Mutating a minibinder against microsporidian LSm1

The target is the U6 snRNA-associated Sm-like protein LSm1 from Microsporidia.

Target sequence: MNSTLSGTKDYEIFLDNHVVIYLHDGRYMYGVLRSFDQFNNITLEQTVCRIFVGDEYAERRLGLYIIRGENIILIGVSRIKLRDLVKRDYEYVENKLTEVCQNRKI

Starting minibinder: PDEEALEEIEEIIEELKELAKQNKKKPVSIEINIKGYEIYIFINEFTPEAVEALRKILKLMIQ

Modelled complex:
């Protein structure tokens, strides 16, 4: 494993970097980490929620966004490349995801 | 698509999944080097579920 294992309080390396956050409710959030506290509550700027279906994606910009530490499963430095993906309207991708879920029971 | 990077990702993920099964849900910090990308991840609760989320993130980084 190419890793260094350590405890908590490593959020400092993420400050002022583009990060990806995976939440307990299954959402992926992207943004710039501007602050954290001892409970890992964080503030993101330029926050974007992204959804994906096949080679298509959409995003919803949320601006300044606060995440409580208890909801965070994972935080990482985001260097996402969206090449070869087709950007669509949020409602378009959202509707496709809804159709996929509903059609599974047919 | 970078087939070598995709294979590296799957190898790393399978190793991490096995470690997560044996872990007591402890927090971990992980540094991954794939094809010149340095990726820094902190997981509050190291579980197989968190590792599956990481798989998705890594695949998006190398597209």
């Amino acid at each position: 494993m190419n890793s260094t294992l350590s405890g908590t309080k490593d959020y400092e390396i993420f400050l002022d970097n583009h990060v990806v956050i995976y939440l307990h409710d299954g959402r992926y959030m992207y943004g710039v980490l501007r602050s954290f506290d001892q409970f890992n509550n964080i503030t993101l700027e330029q926050t974007v929620c992204r959804i994906f279906v096949g080679d298509e994606y959409a995003e919803r910009r949320l601006g300044l966004y606060i995440i409580r530490g208890e909801n965070i499963i994972l935080i990482g430095v985001s260097r996402i490349k969206l090449r070869d993906l087709v950007k669509r309207d949020y409602e378009y991708v959202e509707n496709k995801l809804t159709e996929v879920c509903q059609n599974r029971k047919i | 698509p970078d087939e070598e990077a995709l294979e590296e990702i799957e190898e790393i993920i399978e190793e991490l999944k096995e470690l997560a099964k044996q872990n007591k849900k402890k927090p971990v910090s992980i540094e991954i080097n794939i094809k010149g990308y340095e990726i820094y991840i902190f997981i509050n609760e190291f579980t197989p579920e968190a590792v599956e989320a990481l798989r998705k993130i890594l695949k998006l980084m190398i597209q």

All structures and binding changes here are a model's predictions, not laboratory measurements.

We begin with I62V, near the binder's C-terminus, which is computed to be neutral. Neither isoleucine nor valine stays in contact with the target, so the interface has little reason to notice a missing methyl group. The starting design remains our parent sequence.

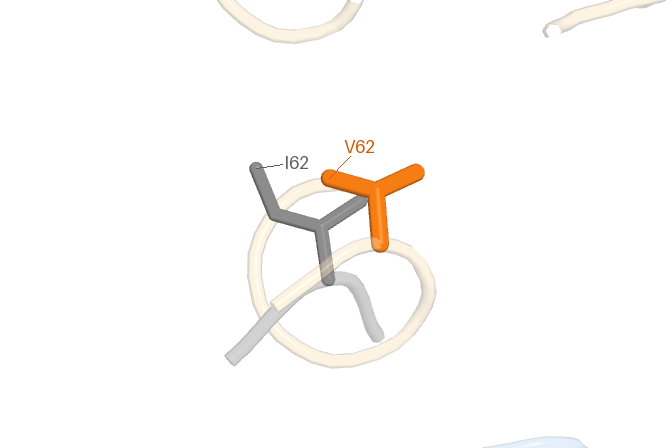
I62V has no target residue near enough to draw; close-ups show the old side chain in gray, the new in orange and target residues in blue. In every panel, a dashed line is a polar contact in that particular model; only those that persist from model to model count as bonds in the text.

S29Y, on the binder's first strand, also leaves predicted binding about the same. Serine only grazes target residues S3 to S6, whereas tyrosine lies against S6 and I13 and makes a backbone hydrogen bond with S6. But binder Y40 loses its hold on I13, so one contact may simply replace another. We keep the parent sequence.

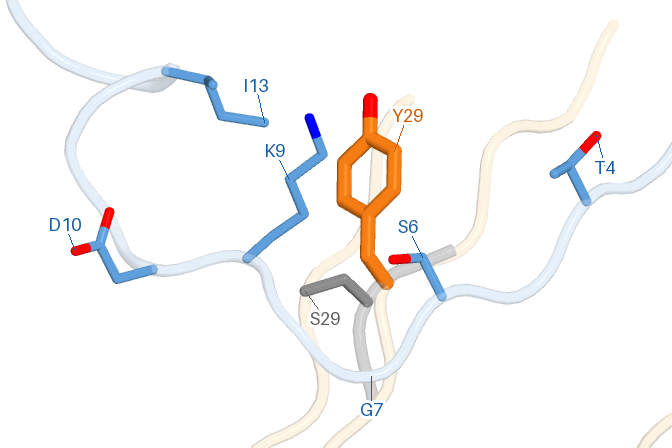
S29Y with target T4, S6, D10 and I13.

With V28A/K56R, the model finds binding no more or less likely. On the first strand, alanine gives up most of valine's contact with target L5. On the second helix, arginine rests on target Y28 as lysine did, one long cationic side chain standing in for another. Neither is retained.

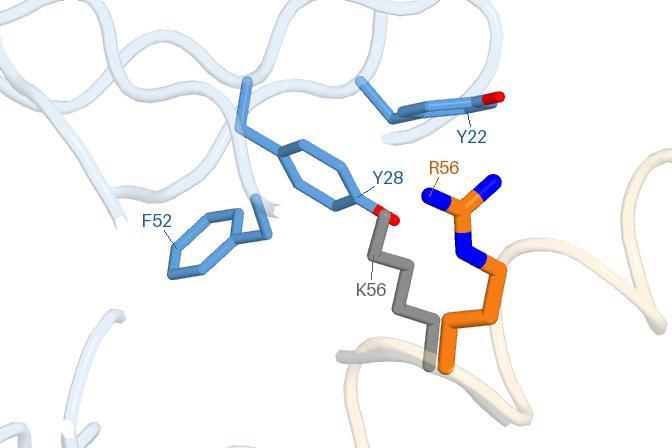
K56R with target Y22, Y28 and F52.

Next is A50M, on the second helix, and it is predicted to strengthen binding greatly. Alanine hardly reaches target I73 and L74, while methionine settles against both. A long, flexible, nonpolar side chain plausibly fills space left open over this hydrophobic strand. The neighbors adjust too: binder N44 now leans on I73 and binder E45 hydrogen-bonds to target H24, while binder I43 and I57 ease off L74. This variant becomes the parent sequence.

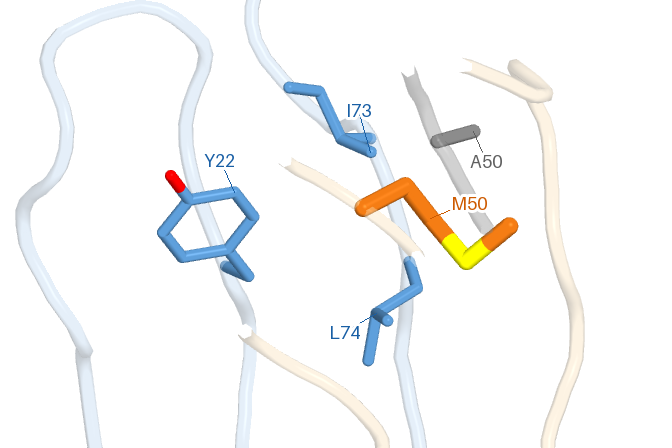
A50M with target Y22, I73 and L74.

L16F/I32V, in the first helix and first strand, is much less likely to bind, by the model. Both original residues just brush target M1; valine still does, and phenylalanine does not. Binder I43 and L54 even gain contact with target L74, so the interface does not explain the loss. The binder's own core may be disturbed. We discard the pair.

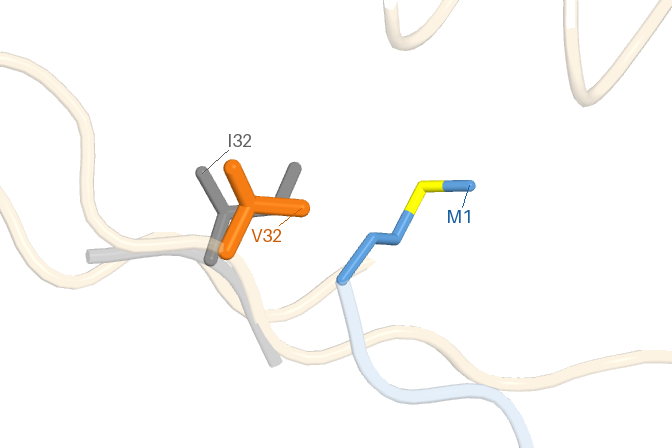
I32V with target M1.

N44P/E49Y/M50F is computed to be highly unfavorable, and the model cannot place this binder with confidence. In the parent sequence, N44, in the loop after the second strand, hydrogen-bonds to the backbone of target I72 and pairs its own backbone with I73. Proline has neither a side-chain amide nor a backbone NH to offer. The variant also puts rigid rings in place of M50, which covers target I73 and L74, and E49, near target Y22. Any of these could contribute, and none is kept.

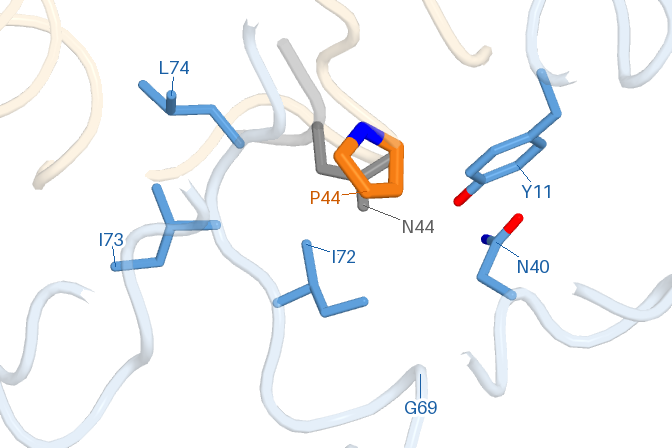
N44P with target Y11, I72, I73 and L74.

For I12M/Y40E, predicted binding again weakens sharply, with no reliable placement on the target. Binder I12, in the first helix, has only a glancing contact with target M1. Binder Y40, on the second strand, lies on target I13 and shares a backbone hydrogen bond with V77. A carboxylate could be costly on that nonpolar surface, though we cannot separate it from I12M. The parent sequence stands.

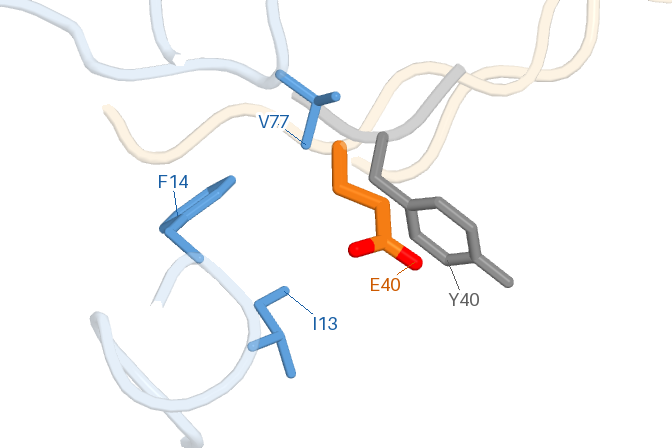
Y40E with target I13, F14 and V77.

I12L/L19E/Y40P comes out roughly neutral in the prediction. The mutations in the first helix give up faint contacts with the target's N-terminus. Proline nestles against target I13, F14 and V77 and preserves the backbone bond to V77, presumably through its carbonyl. Elsewhere, binder N44 gains a hydrogen bond to target Y11, but binder F42 leaves target I75 and binder K35 nears the like charge of target K81. Gains and losses may cancel, and we do not adopt the variant.

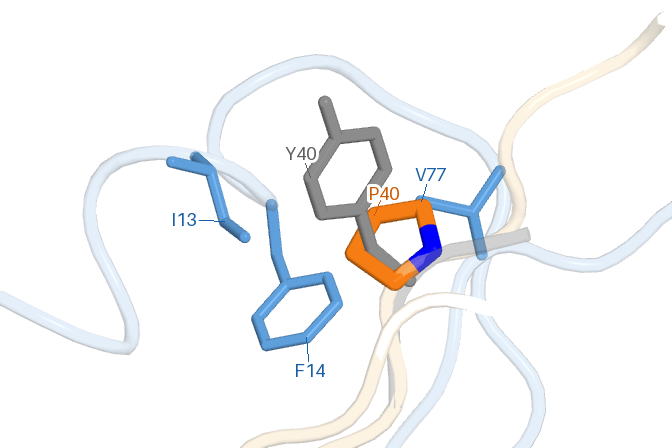
Y40P with target I13, F14 and V77.

The single mutation L60N, late in the second helix, is predicted to weaken binding severely. Leucine sits against target F52 and I80, with a backbone hydrogen bond to K81; with asparagine, no dependable complex emerges. The side chains are similar in size, which suggests that this hydrophobic patch needs a nonpolar partner. Leucine stays.

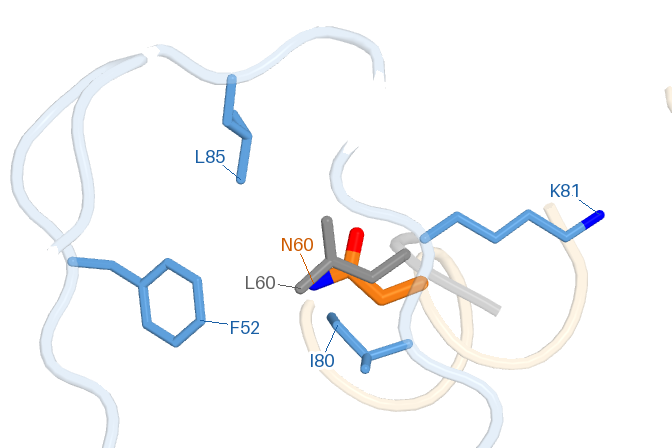
L60N with target F52, I80, K81 and L85.

By the model, Y40V/I43V/E49M is far less likely to bind. V40 still touches target I13 but lacks the backbone bond to V77, and position 43 remains at the fringe of target I73 and L74. M49 adds contact with target Y22 and H24, while binder Q63 loses its backbone bond to target K81. Frayed strand pairing is a possible cause, although no mutation is isolated. We set all of them aside.

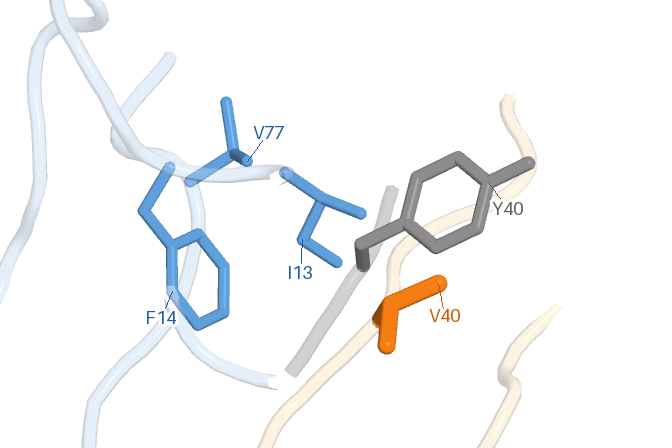
Y40V with target I13, F14 and V77.

L19M, in the first helix, is computed to be unfavorable. Leucine skims target M1 and S3, and methionine makes no lasting contact. That small change is a poor explanation, especially as glutamate lost the same contacts in a neutral variant. We retain leucine.

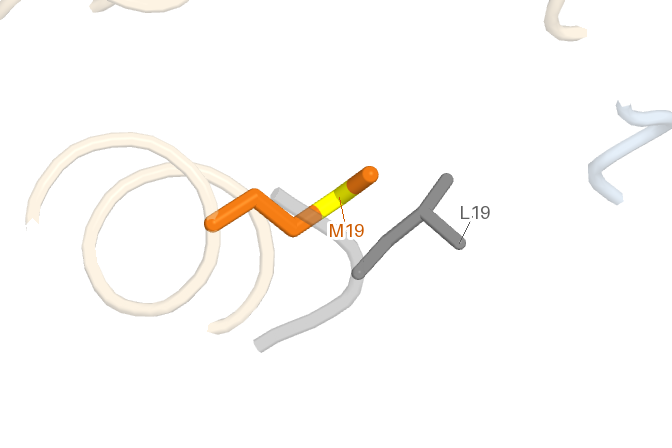
L19M, with the old binder laid onto the new pose and no target residue near enough to draw.

Then comes N44D, which makes binding much less likely in the model and leaves the binder's position uncertain. Asparagine's amide can donate a hydrogen bond to the backbone of target I72. Aspartate has nearly the same shape but cannot donate, and would probably point a negative charge at a carbonyl oxygen. The short, neutral amide seems to matter, and it stays.

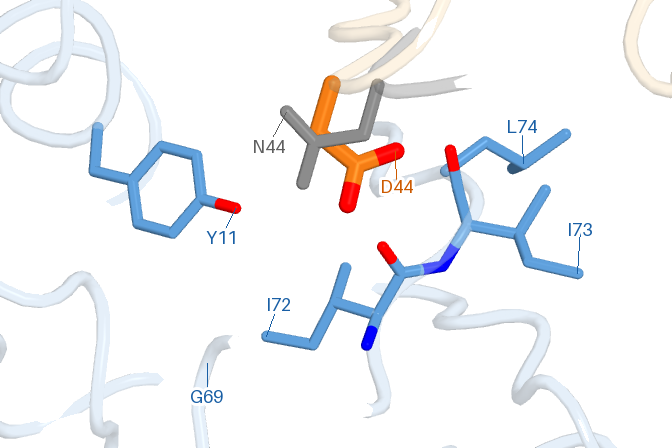
N44D laid onto the parent sequence's pose, with target Y11, I72, I73 and L74.

V28I/F42Y/K56I is predicted to strengthen binding. On the second strand, Y42 keeps phenylalanine's contacts with target D10, Y11, F14 and I75, including the backbone bond to I75, though not the one with S6. I56 stays on target Y28 but leaves F52, I28 drifts from the target's N-terminal strand, and binder Q63 loses its bond to target K81. These contacts do not account for the gain, and no single mutation can claim it. All three enter the parent sequence.

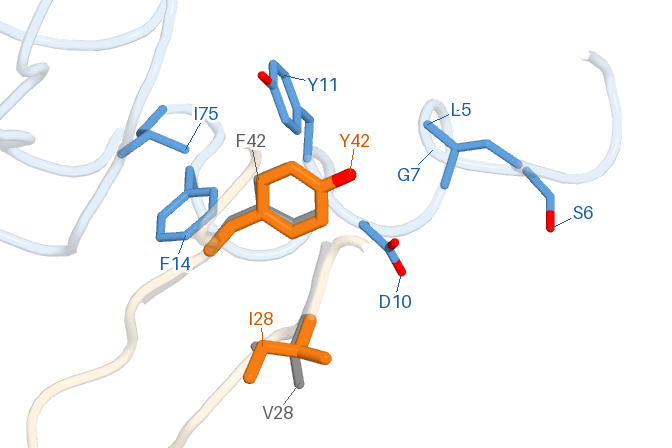
F42Y and V28I with target L5, S6, D10, Y11, F14 and I75.

The prediction for N44K/L60N/M61Q is a steep loss of binding, with no trustworthy arrangement of the complex. Lysine replaces the amide that bonds to target I72, and asparagine replaces the leucine on target F52 and I80. Since L60N was damaging alone, we learn little about glutamine in place of M61, which touches target S78. The parent sequence is unchanged.

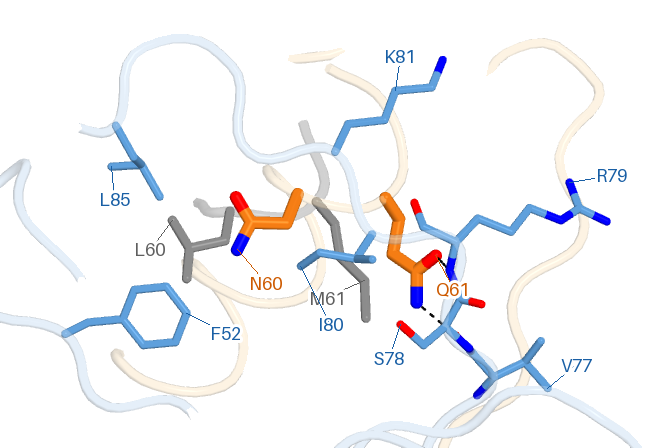
L60N and M61Q with target F52, V77, S78, R79 and I80.

M50L/L60F/Q63N is computed to be strongly unfavorable. L50 still touches target L74 but no longer I73. F60 trades target F52 and I80 for L85 and a backbone bond to K81, while the terminal N63 stays peripheral. Both hydrophobic positions lose partners, so shape probably matters as well as nonpolar character. We pass over this variant.

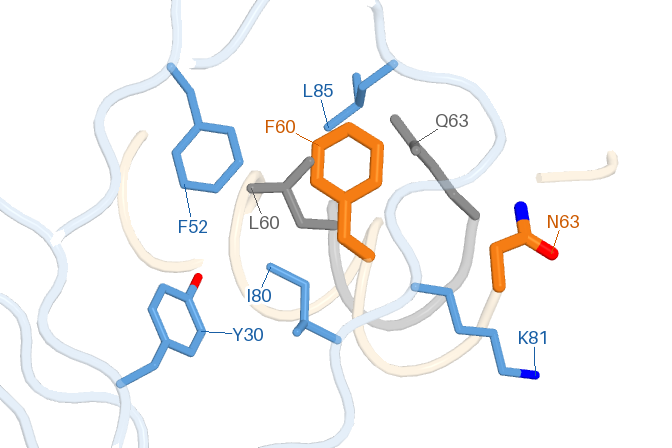
L60F and Q63N with target F52, I80, K81 and L85.

With Y42V/E45N, predicted binding falls a long way. Valine keeps target Y11 and F14 and the backbone bond to I75, but loses the ring's packing on D10 and I75. In the following loop, N45 preserves the hydrogen bond to target H24 and adds contact with I73. The missing ring is the likelier cause, though the lost charge may also count. Neither mutation is carried forward.

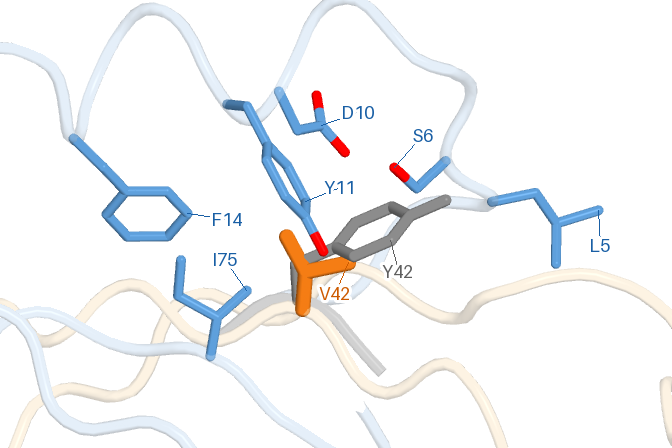
Y42V with target D10, Y11, F14 and I75.

E38Q/E49I/I56V is also predicted to weaken binding greatly. Q38, on the second strand, loses a faint contact with target R79, and perhaps some charge attraction. On the second helix, I49 gains contact with target Y22 and V56 remains on target Y28, while binder E45 stops packing against target H24. Such modest shifts leave the size of the loss unexplained. We stay with the parent sequence.

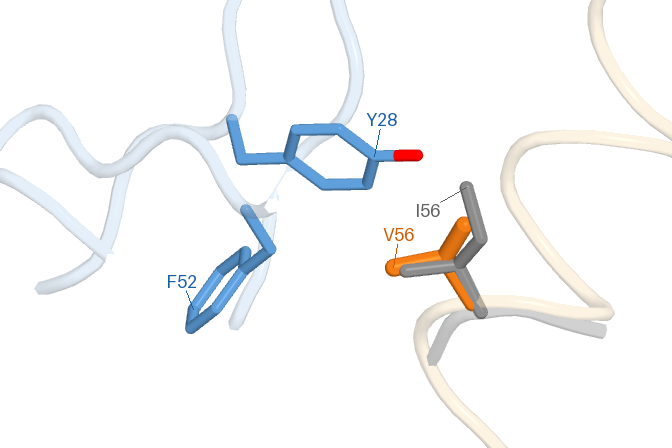
I56V with target Y28 and F52.

Y40P/M61Q is much more likely to bind, by the model. Proline gives up tyrosine's contact with target I13, but packs against V77 and keeps the backbone bond to it. Glutamine holds on to target S78, adds R79, and hydrogen-bonds to the backbone of V77, as its amide is well suited to do. Together they may secure this end of the strand pairing, though neither is tested alone. This becomes the parent sequence.

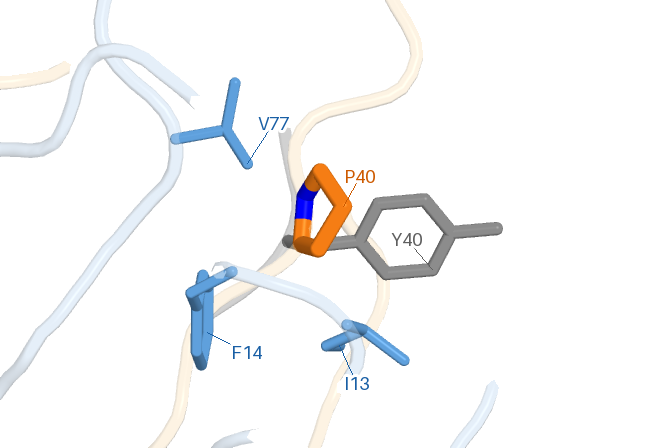
Y40P with target I13, F14 and V77.

Q63N, at the binder's C-terminus, is computed to make little difference. A backbone bond to target K81 gives way to contact with D84, and binder Q61 picks up a backbone bond to target R79. The tail appears to accept either amide, and we keep glutamine.

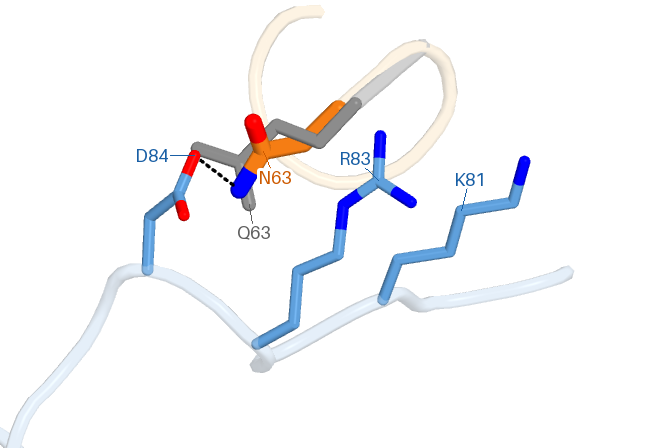
Q63N with target K81, R83 and D84.

The best design therefore carries V28I/Y40P/F42Y/A50M/K56I/M61Q. It is predicted to bind far better than the starting design, with a confidently modelled interface.

Final sequence: PDEEALEEIEEIIEELKELAKQNKKKPISIEINIKGYEIPIYINEFTPEMVEALRIILKLQIQ

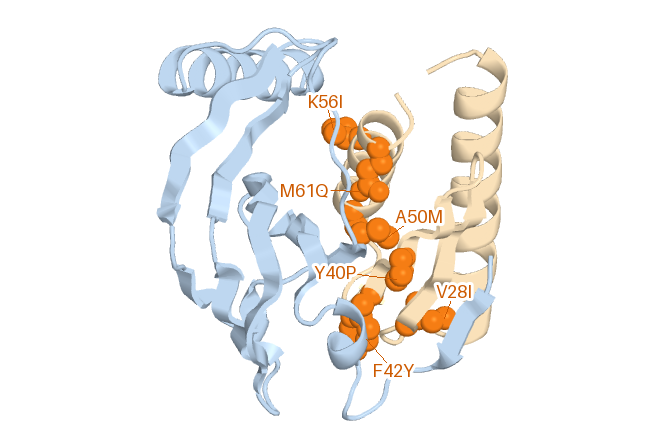
The final complex, with the target in pale blue, the binder in pale orange and side chains that differ from the start as orange spheres.

So what does this target want? The predictions favor a binder strand paired with target I73, I75 and V77 through the backbones of positions 44, 42 and 40. Along it, they favor asparagine at 44, bonding to the I72 backbone, and an aromatic ring at 42 against target Y11, F14 and I75. In the final model, Y42 also hydrogen-bonds to target S6 and D10, and the binder's first strand pairs with target N2 and T4. Proline at 40 with glutamine at 61 is the preferred combination around target V77.

From the second helix, the predictions favor nonpolar side chains of the right shape: methionine at 50 over target I73 and L74, and leucine at 60 on F52 and I80, with binder A53, I56 and I57 covering target Y28 between them. They argue most directly against aspartate at 44 and asparagine at 60. From combined mutations, they also caution against shrinking 42, placing glutamate or valine at 40, or substituting leucine or phenylalanine at 50. The binder's tail tolerates conservative changes, but a residue with little target contact, such as L19, is not necessarily free to vary.